Designing a minibinder for the tor operon response regulator inhibitor

The target is the response regulator inhibitor for the tor operon, a small protein from Enterobacterales. Its site combines a helical surface bearing tyrosines and lysines with a positively charged strand and loop.

Target sequence: MKNQLIQNDQASRLVDMKFMCAQSGLSKAYFYKLVAAGLLPKPIKFGRASRWPYSDYQGLVAKLEANRTSVADQTD

Starting binder, a helical protein of 72 residues: MSPAEKLKAFEQLSEEEQKANPERLTKIFKEIIENVTEENAKEADELLKKAVKIAKKTGNQEVLDMGGDFDD

Binder residues I33, V36, E38, D45, L48, D69 and F70 meet the target's stretch from S27 to K33, while Q61, L64 and D65 reach target K45 and R48. Below, residues belong to the binder unless marked as the target's. All structures and binding outcomes here are computed, not measured. Each candidate is built from and compared with the reference, the best design so far.

The thing to know about V36Y with F70L is that the pair is predicted to weaken the interaction greatly. In the reference, V36 sits in a loop against target A29, Y30 and K33, and F70 in helix 5 covers target K28, A29 and Y32. The candidate cannot be placed reliably. Tyrosine may crowd the first spot, or leucine may underfill the second.

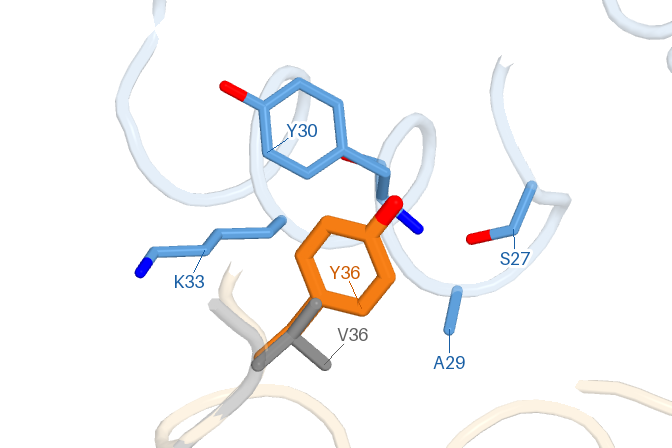
V36Y laid onto the earlier pose, with the old side chain gray, the new one orange and target S27, A29, Y30 and K33 blue. Only one of the repeated predictions is pictured each time, with dashes for its possible hydrogen bonds; a bond that most other predictions lack is treated as absent in the text.

As a variant of the reference, V36M with D65L is predicted to be about equally effective. Methionine keeps valine's packing, and the backbone hydrogen bonds to target K33 and K45 survive, as such bonds often do when side chains change. D45 loses its contacts with target S27 and its bond to the target K28 backbone. The reference stays.

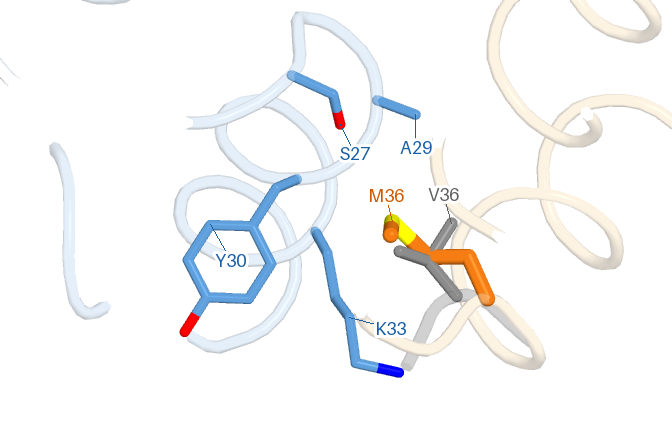
V36M beside target S27, A29, Y30 and K33.

In silico, the A41S candidate's affinity is on par with the reference. Either side chain at this helix 4 position only grazes target S27 and A29. D45 again loses its hydrogen bond to target S27, which suggests that bond is dispensable. The substitution is set aside.

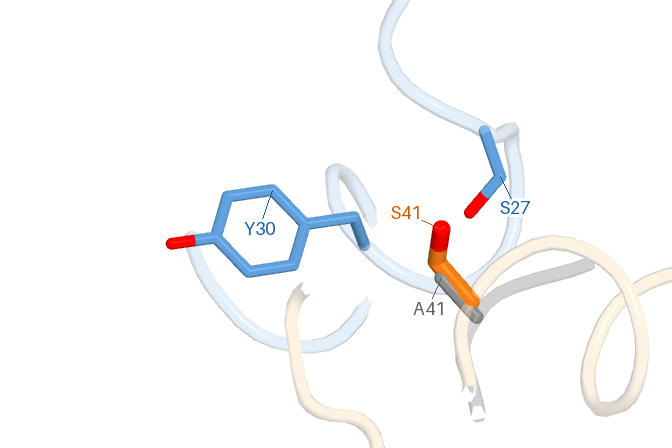
A41S beside target S27 and Y30.

With D45M and L64E, the binder is expected to bind far less readily. D45, in helix 4, accepts hydrogen bonds from the backbone of target K28 and A29, a job poorly suited to methionine. L64, in helix 5, lies against target R48. No dependable pose emerges, and either substitution could be responsible.

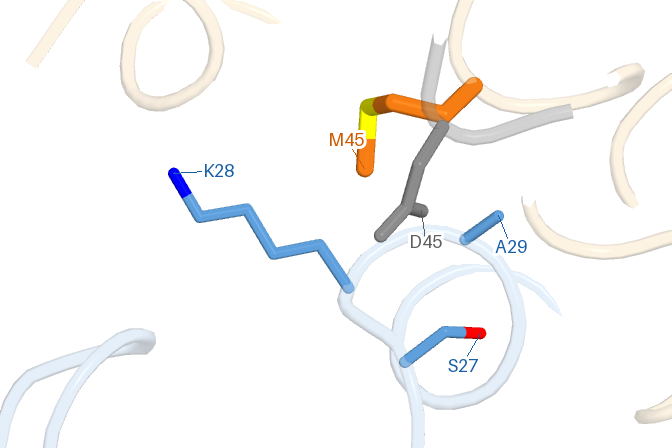
D45M beside target S27, K28 and A29.

E38R is predicted to leave the binder about as potent as the reference. The loop glutamate rests on target Y30, whereas arginine hardly reaches it. Neither that packing nor the charge seems decisive, and the reference is unchanged.

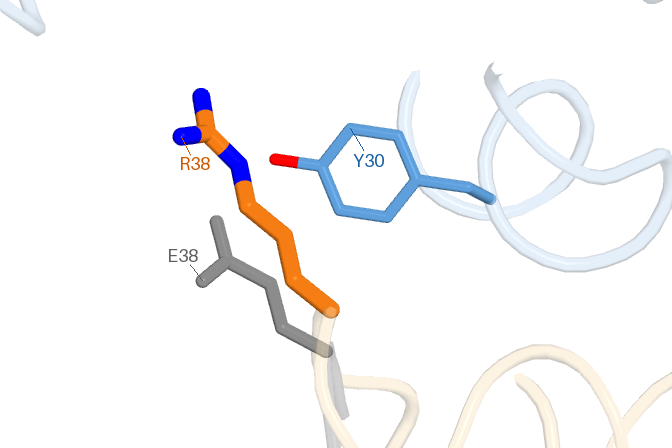
E38R beside target Y30.

The candidate with I33L, E34L, D45N and L64F is expected to bind less avidly than the reference. In helix 3, I33 presses on target Y32 and K33, while E34 only brushes the latter. Asparagine at 45 removes a charge and replaces an accepting oxygen with a donor, which may suit the target backbone poorly. With no trustworthy pose, the cause remains open.

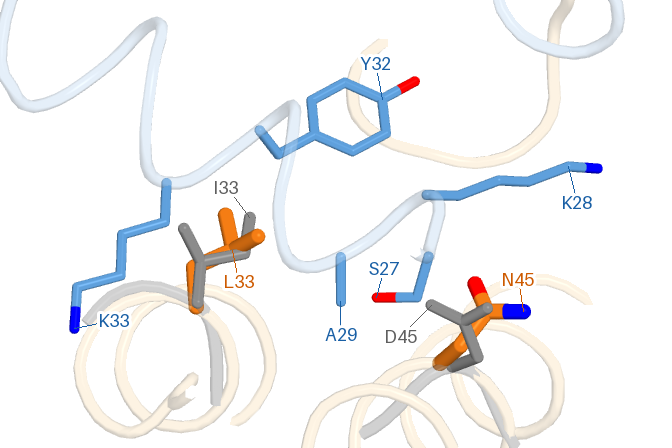
I33L and D45N laid onto the earlier pose, near target S27, K28, A29, Y32 and K33.

Taken together, A41V, D45N, L48M and L64F greatly weaken the predicted interaction. The original residues at 41, 45 and 48 all face target A29, so this candidate may disturb a close fit along helix 4. Its own placement is too uncertain to confirm that.

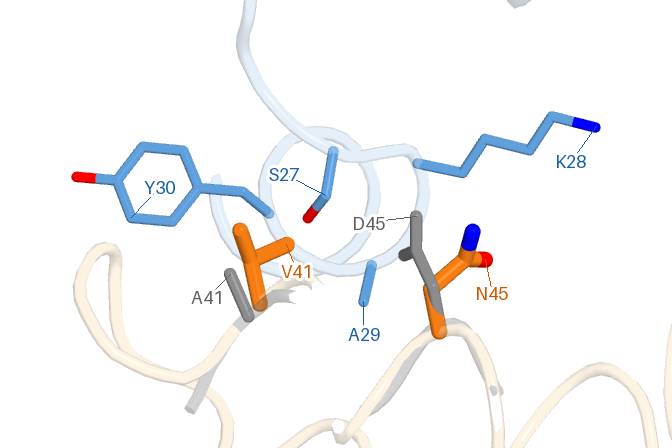
D45N and A41V laid onto the earlier pose, near target S27, K28, A29 and Y30.

As a variant of the reference, A41I with G67H is a weaker predicted binder. A41 skims target S27 and A29, and G67 in helix 5 skims target Y32. Light contact need not mean spare room: the larger side chains may crowd the interface, though there is no reliable pose to check.

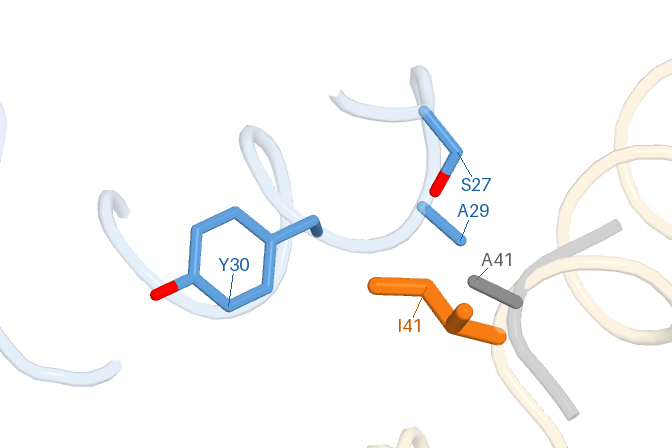
A41I beside target S27, A29 and Y30.

For D65R with M66H, computed affinity is level with the reference, which stays. In helix 5, position 65 keeps its backbone hydrogen bond to target K45 despite the charge reversal. Position 66 loses its backbone bond to target Y32 at no evident net cost.

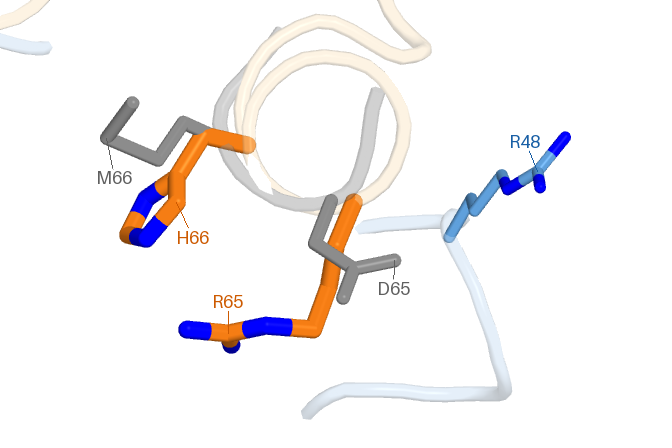
D65R and M66H beside target R48.

Given V36Q, E38M, D45N and D69V, the binder is predicted to bind much less readily. A polar group replaces the valine lying against target A29 and Y30, and D45 loses its charge. In helix 5, valine cannot supply the side-chain hydrogen bond that D69 makes to target Y32. Any of these might matter, and no convincing pose separates them.

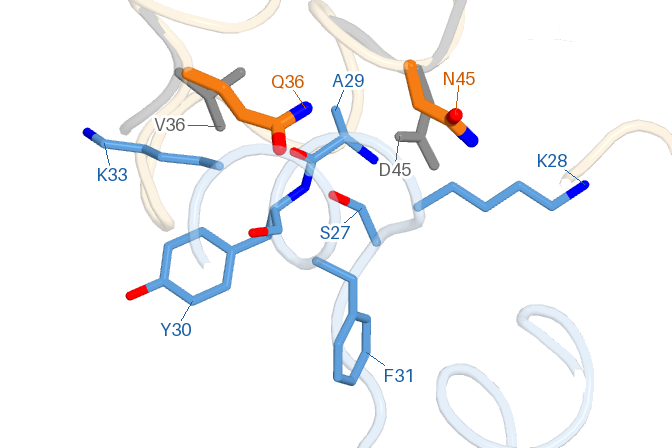
V36Q and D45N laid onto the earlier pose, near target S27 through F31 and K33.

Q61E with G68L is predicted to make the binder more potent than the reference. Both helix 5 positions face target R48. Glutamate turns a hydrogen bond into a salt bridge, and leucine packs against the arginine where glycine scarcely touched it. Arginine offers both a charged tip and a hydrocarbon stem, so either could help. This candidate becomes the reference.

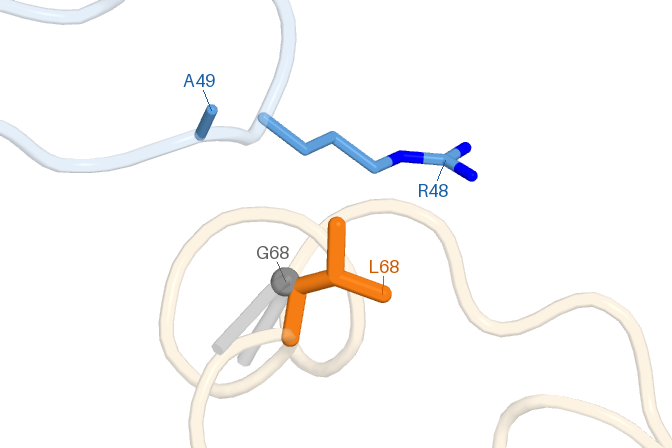
G68L beside target R48 and A49.

The candidate with K8A and E39P is expected to bind less avidly than the reference. Neither position 8 in helix 1 nor position 39 in a loop holds a lasting target contact, before or after. The contacts do not explain this result.

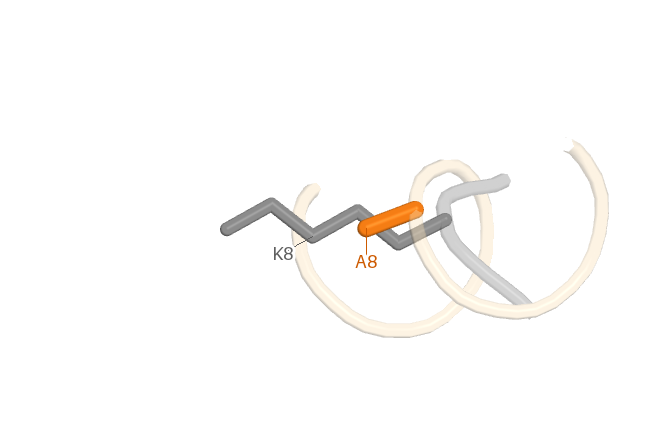
K8A, with no target residue close enough to draw.

The thing to know about I33Y, V36T, D45E and F70W is that together they sharply weaken the modelled interaction. Larger aromatics replace the residues against target Y32, threonine adds polarity to the loop contact, and glutamate keeps the charge at 45 but lengthens its reach. Poor fit is plausible, although the new contacts cannot be established.

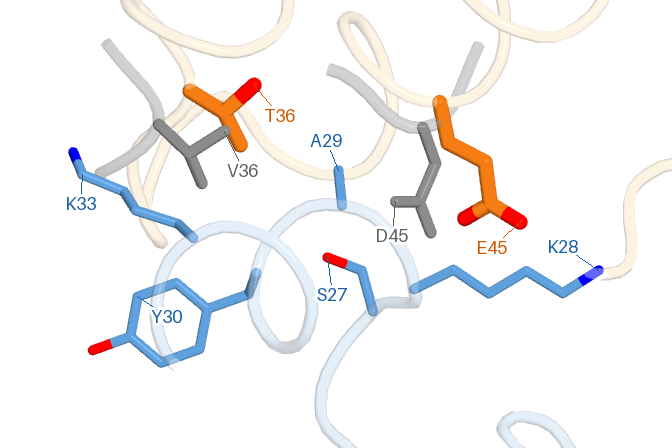
D45E and V36T beside target S27, K28, A29, Y30 and K33.

As a variant of the reference, the combination of A41P, L64F, L68V and F70M is a weaker predicted binder. The pose shifts. Position 70 leaves target K28, A29 and Y32 for target R48, F64 adds packing on target K45, and V68 meets target Y32. D69 loses its contacts with target M17, K28 and Y32 and approaches the like charge of target D16. The new contacts apparently do not repay the losses.

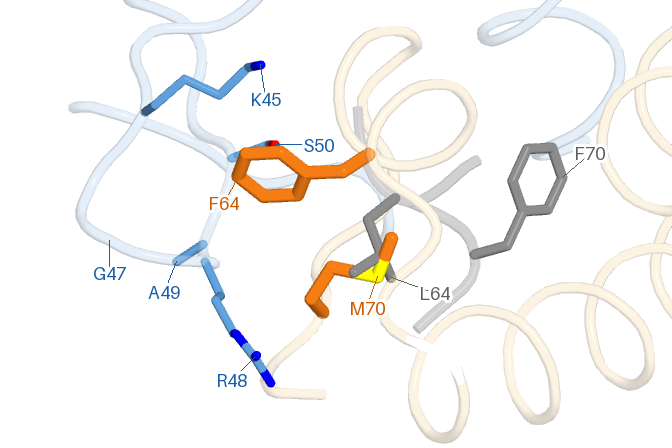
F70M and L64F, with the old binder laid onto the new pose, near target K45 and G47 through S50.

With E38K, D45Y, E61R and L68F, computed affinity falls far below the reference. Arginine at 61 would put a positive charge by target R48 in place of a salt bridge, and tyrosine at 45 would bring a bulky ring to the target backbone. These are inferences, since the candidate has no well-defined pose.

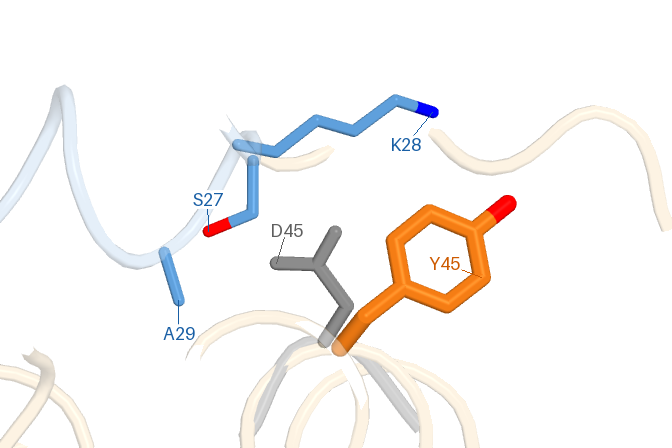
D45Y laid onto the earlier pose, near target S27, K28 and A29.

Carrying L68A, the binder is predicted to bind more readily. Alanine still packs against target R48 and favors a helix, so a methyl group may be all this position needs. D45 loses packing on target S27 and K28, and D69 loses a hydrogen bond to target S50, so contacts alone do not explain the gain. This candidate becomes the reference.

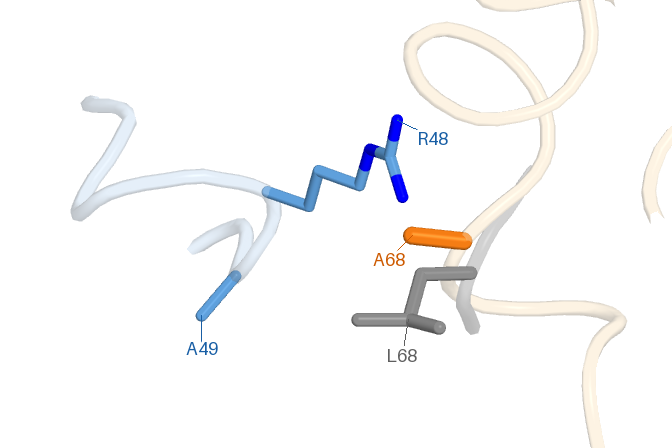
L68A beside target R48 and A49.

D69I is predicted to render the binder far less potent than the reference. D69 nestles against target M17 and Y32, hydrogen bonds to that tyrosine, and bonds through its backbone to target K28. The candidate cannot be positioned with confidence, but this lone substitution suggests a need for a compact polar side chain.

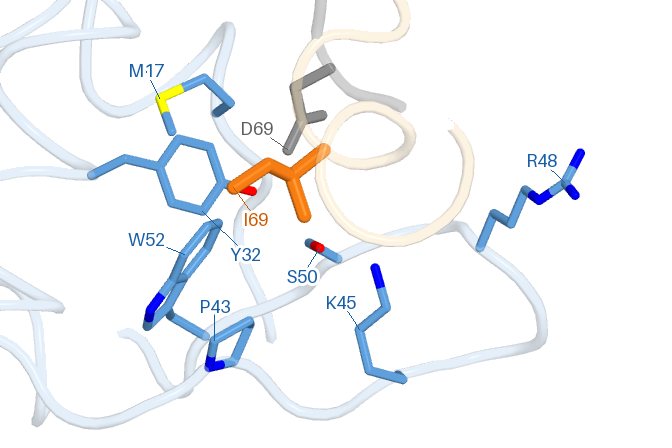
D69I laid onto the earlier pose, near target residues including M17, Y32, K45, R48 and S50.

The candidate with E34L, A41S, L47N and D65Y is expected to bind more avidly than the reference. Y65 gives up the salt bridge that D65 makes with target R48 in this reference, but packs along target K45 and keeps the backbone bond to it. L34 brushes target A36, S41 remains peripheral, N47 has no stable target contact, and D45 regains packing on target K28. The tyrosine ring lying along a lysine may help, though its effect is not isolated. All four substitutions are kept.

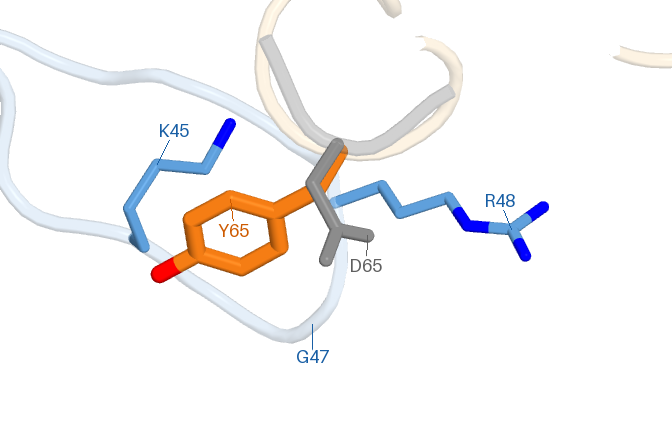
D65Y beside target K45, G47 and R48.

This candidate is the best overall, with a confidently modelled interface and far better predicted binding than the start. It differs from the start by E34L, A41S, L47N, Q61E, D65Y and G68A.

Final sequence: MSPAEKLKAFEQLSEEEQKANPERLTKIFKEIILNVTEENSKEADENLKKAVKIAKKTGNEEVLYMGADFDD

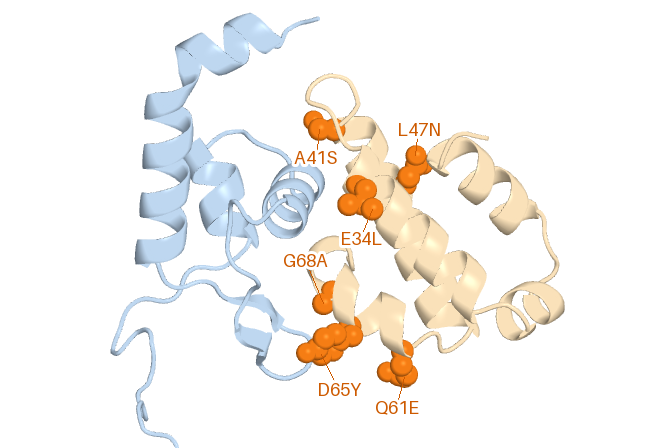
The final complex, with the target pale blue, the binder pale orange and side chains that differ from the start as orange spheres.

Against the target's helical surface, the predictions favor fitted hydrophobic side chains at I33, V36, L48 and F70, with methionine apparently tolerated at 36. They also favor short acidic residues: D45 against the backbone of target K28 and A29, and D69 against target Y32. The case for D69 is direct, whereas D45 is only ever replaced alongside other residues, always unfavorably. Around target R48 and K45, the favored set is an acidic E61, a hydrophobic L64, an aromatic Y65 and a small A68, although position 65 accepts varied chemistry. The predictions argue against a branched hydrophobic residue at 69 and extra bulk at 68. With less certainty, because the substitutions come in groups, they also discourage replacing D45 or F70, enlarging position 41 beyond serine, and placing a positive charge at 61.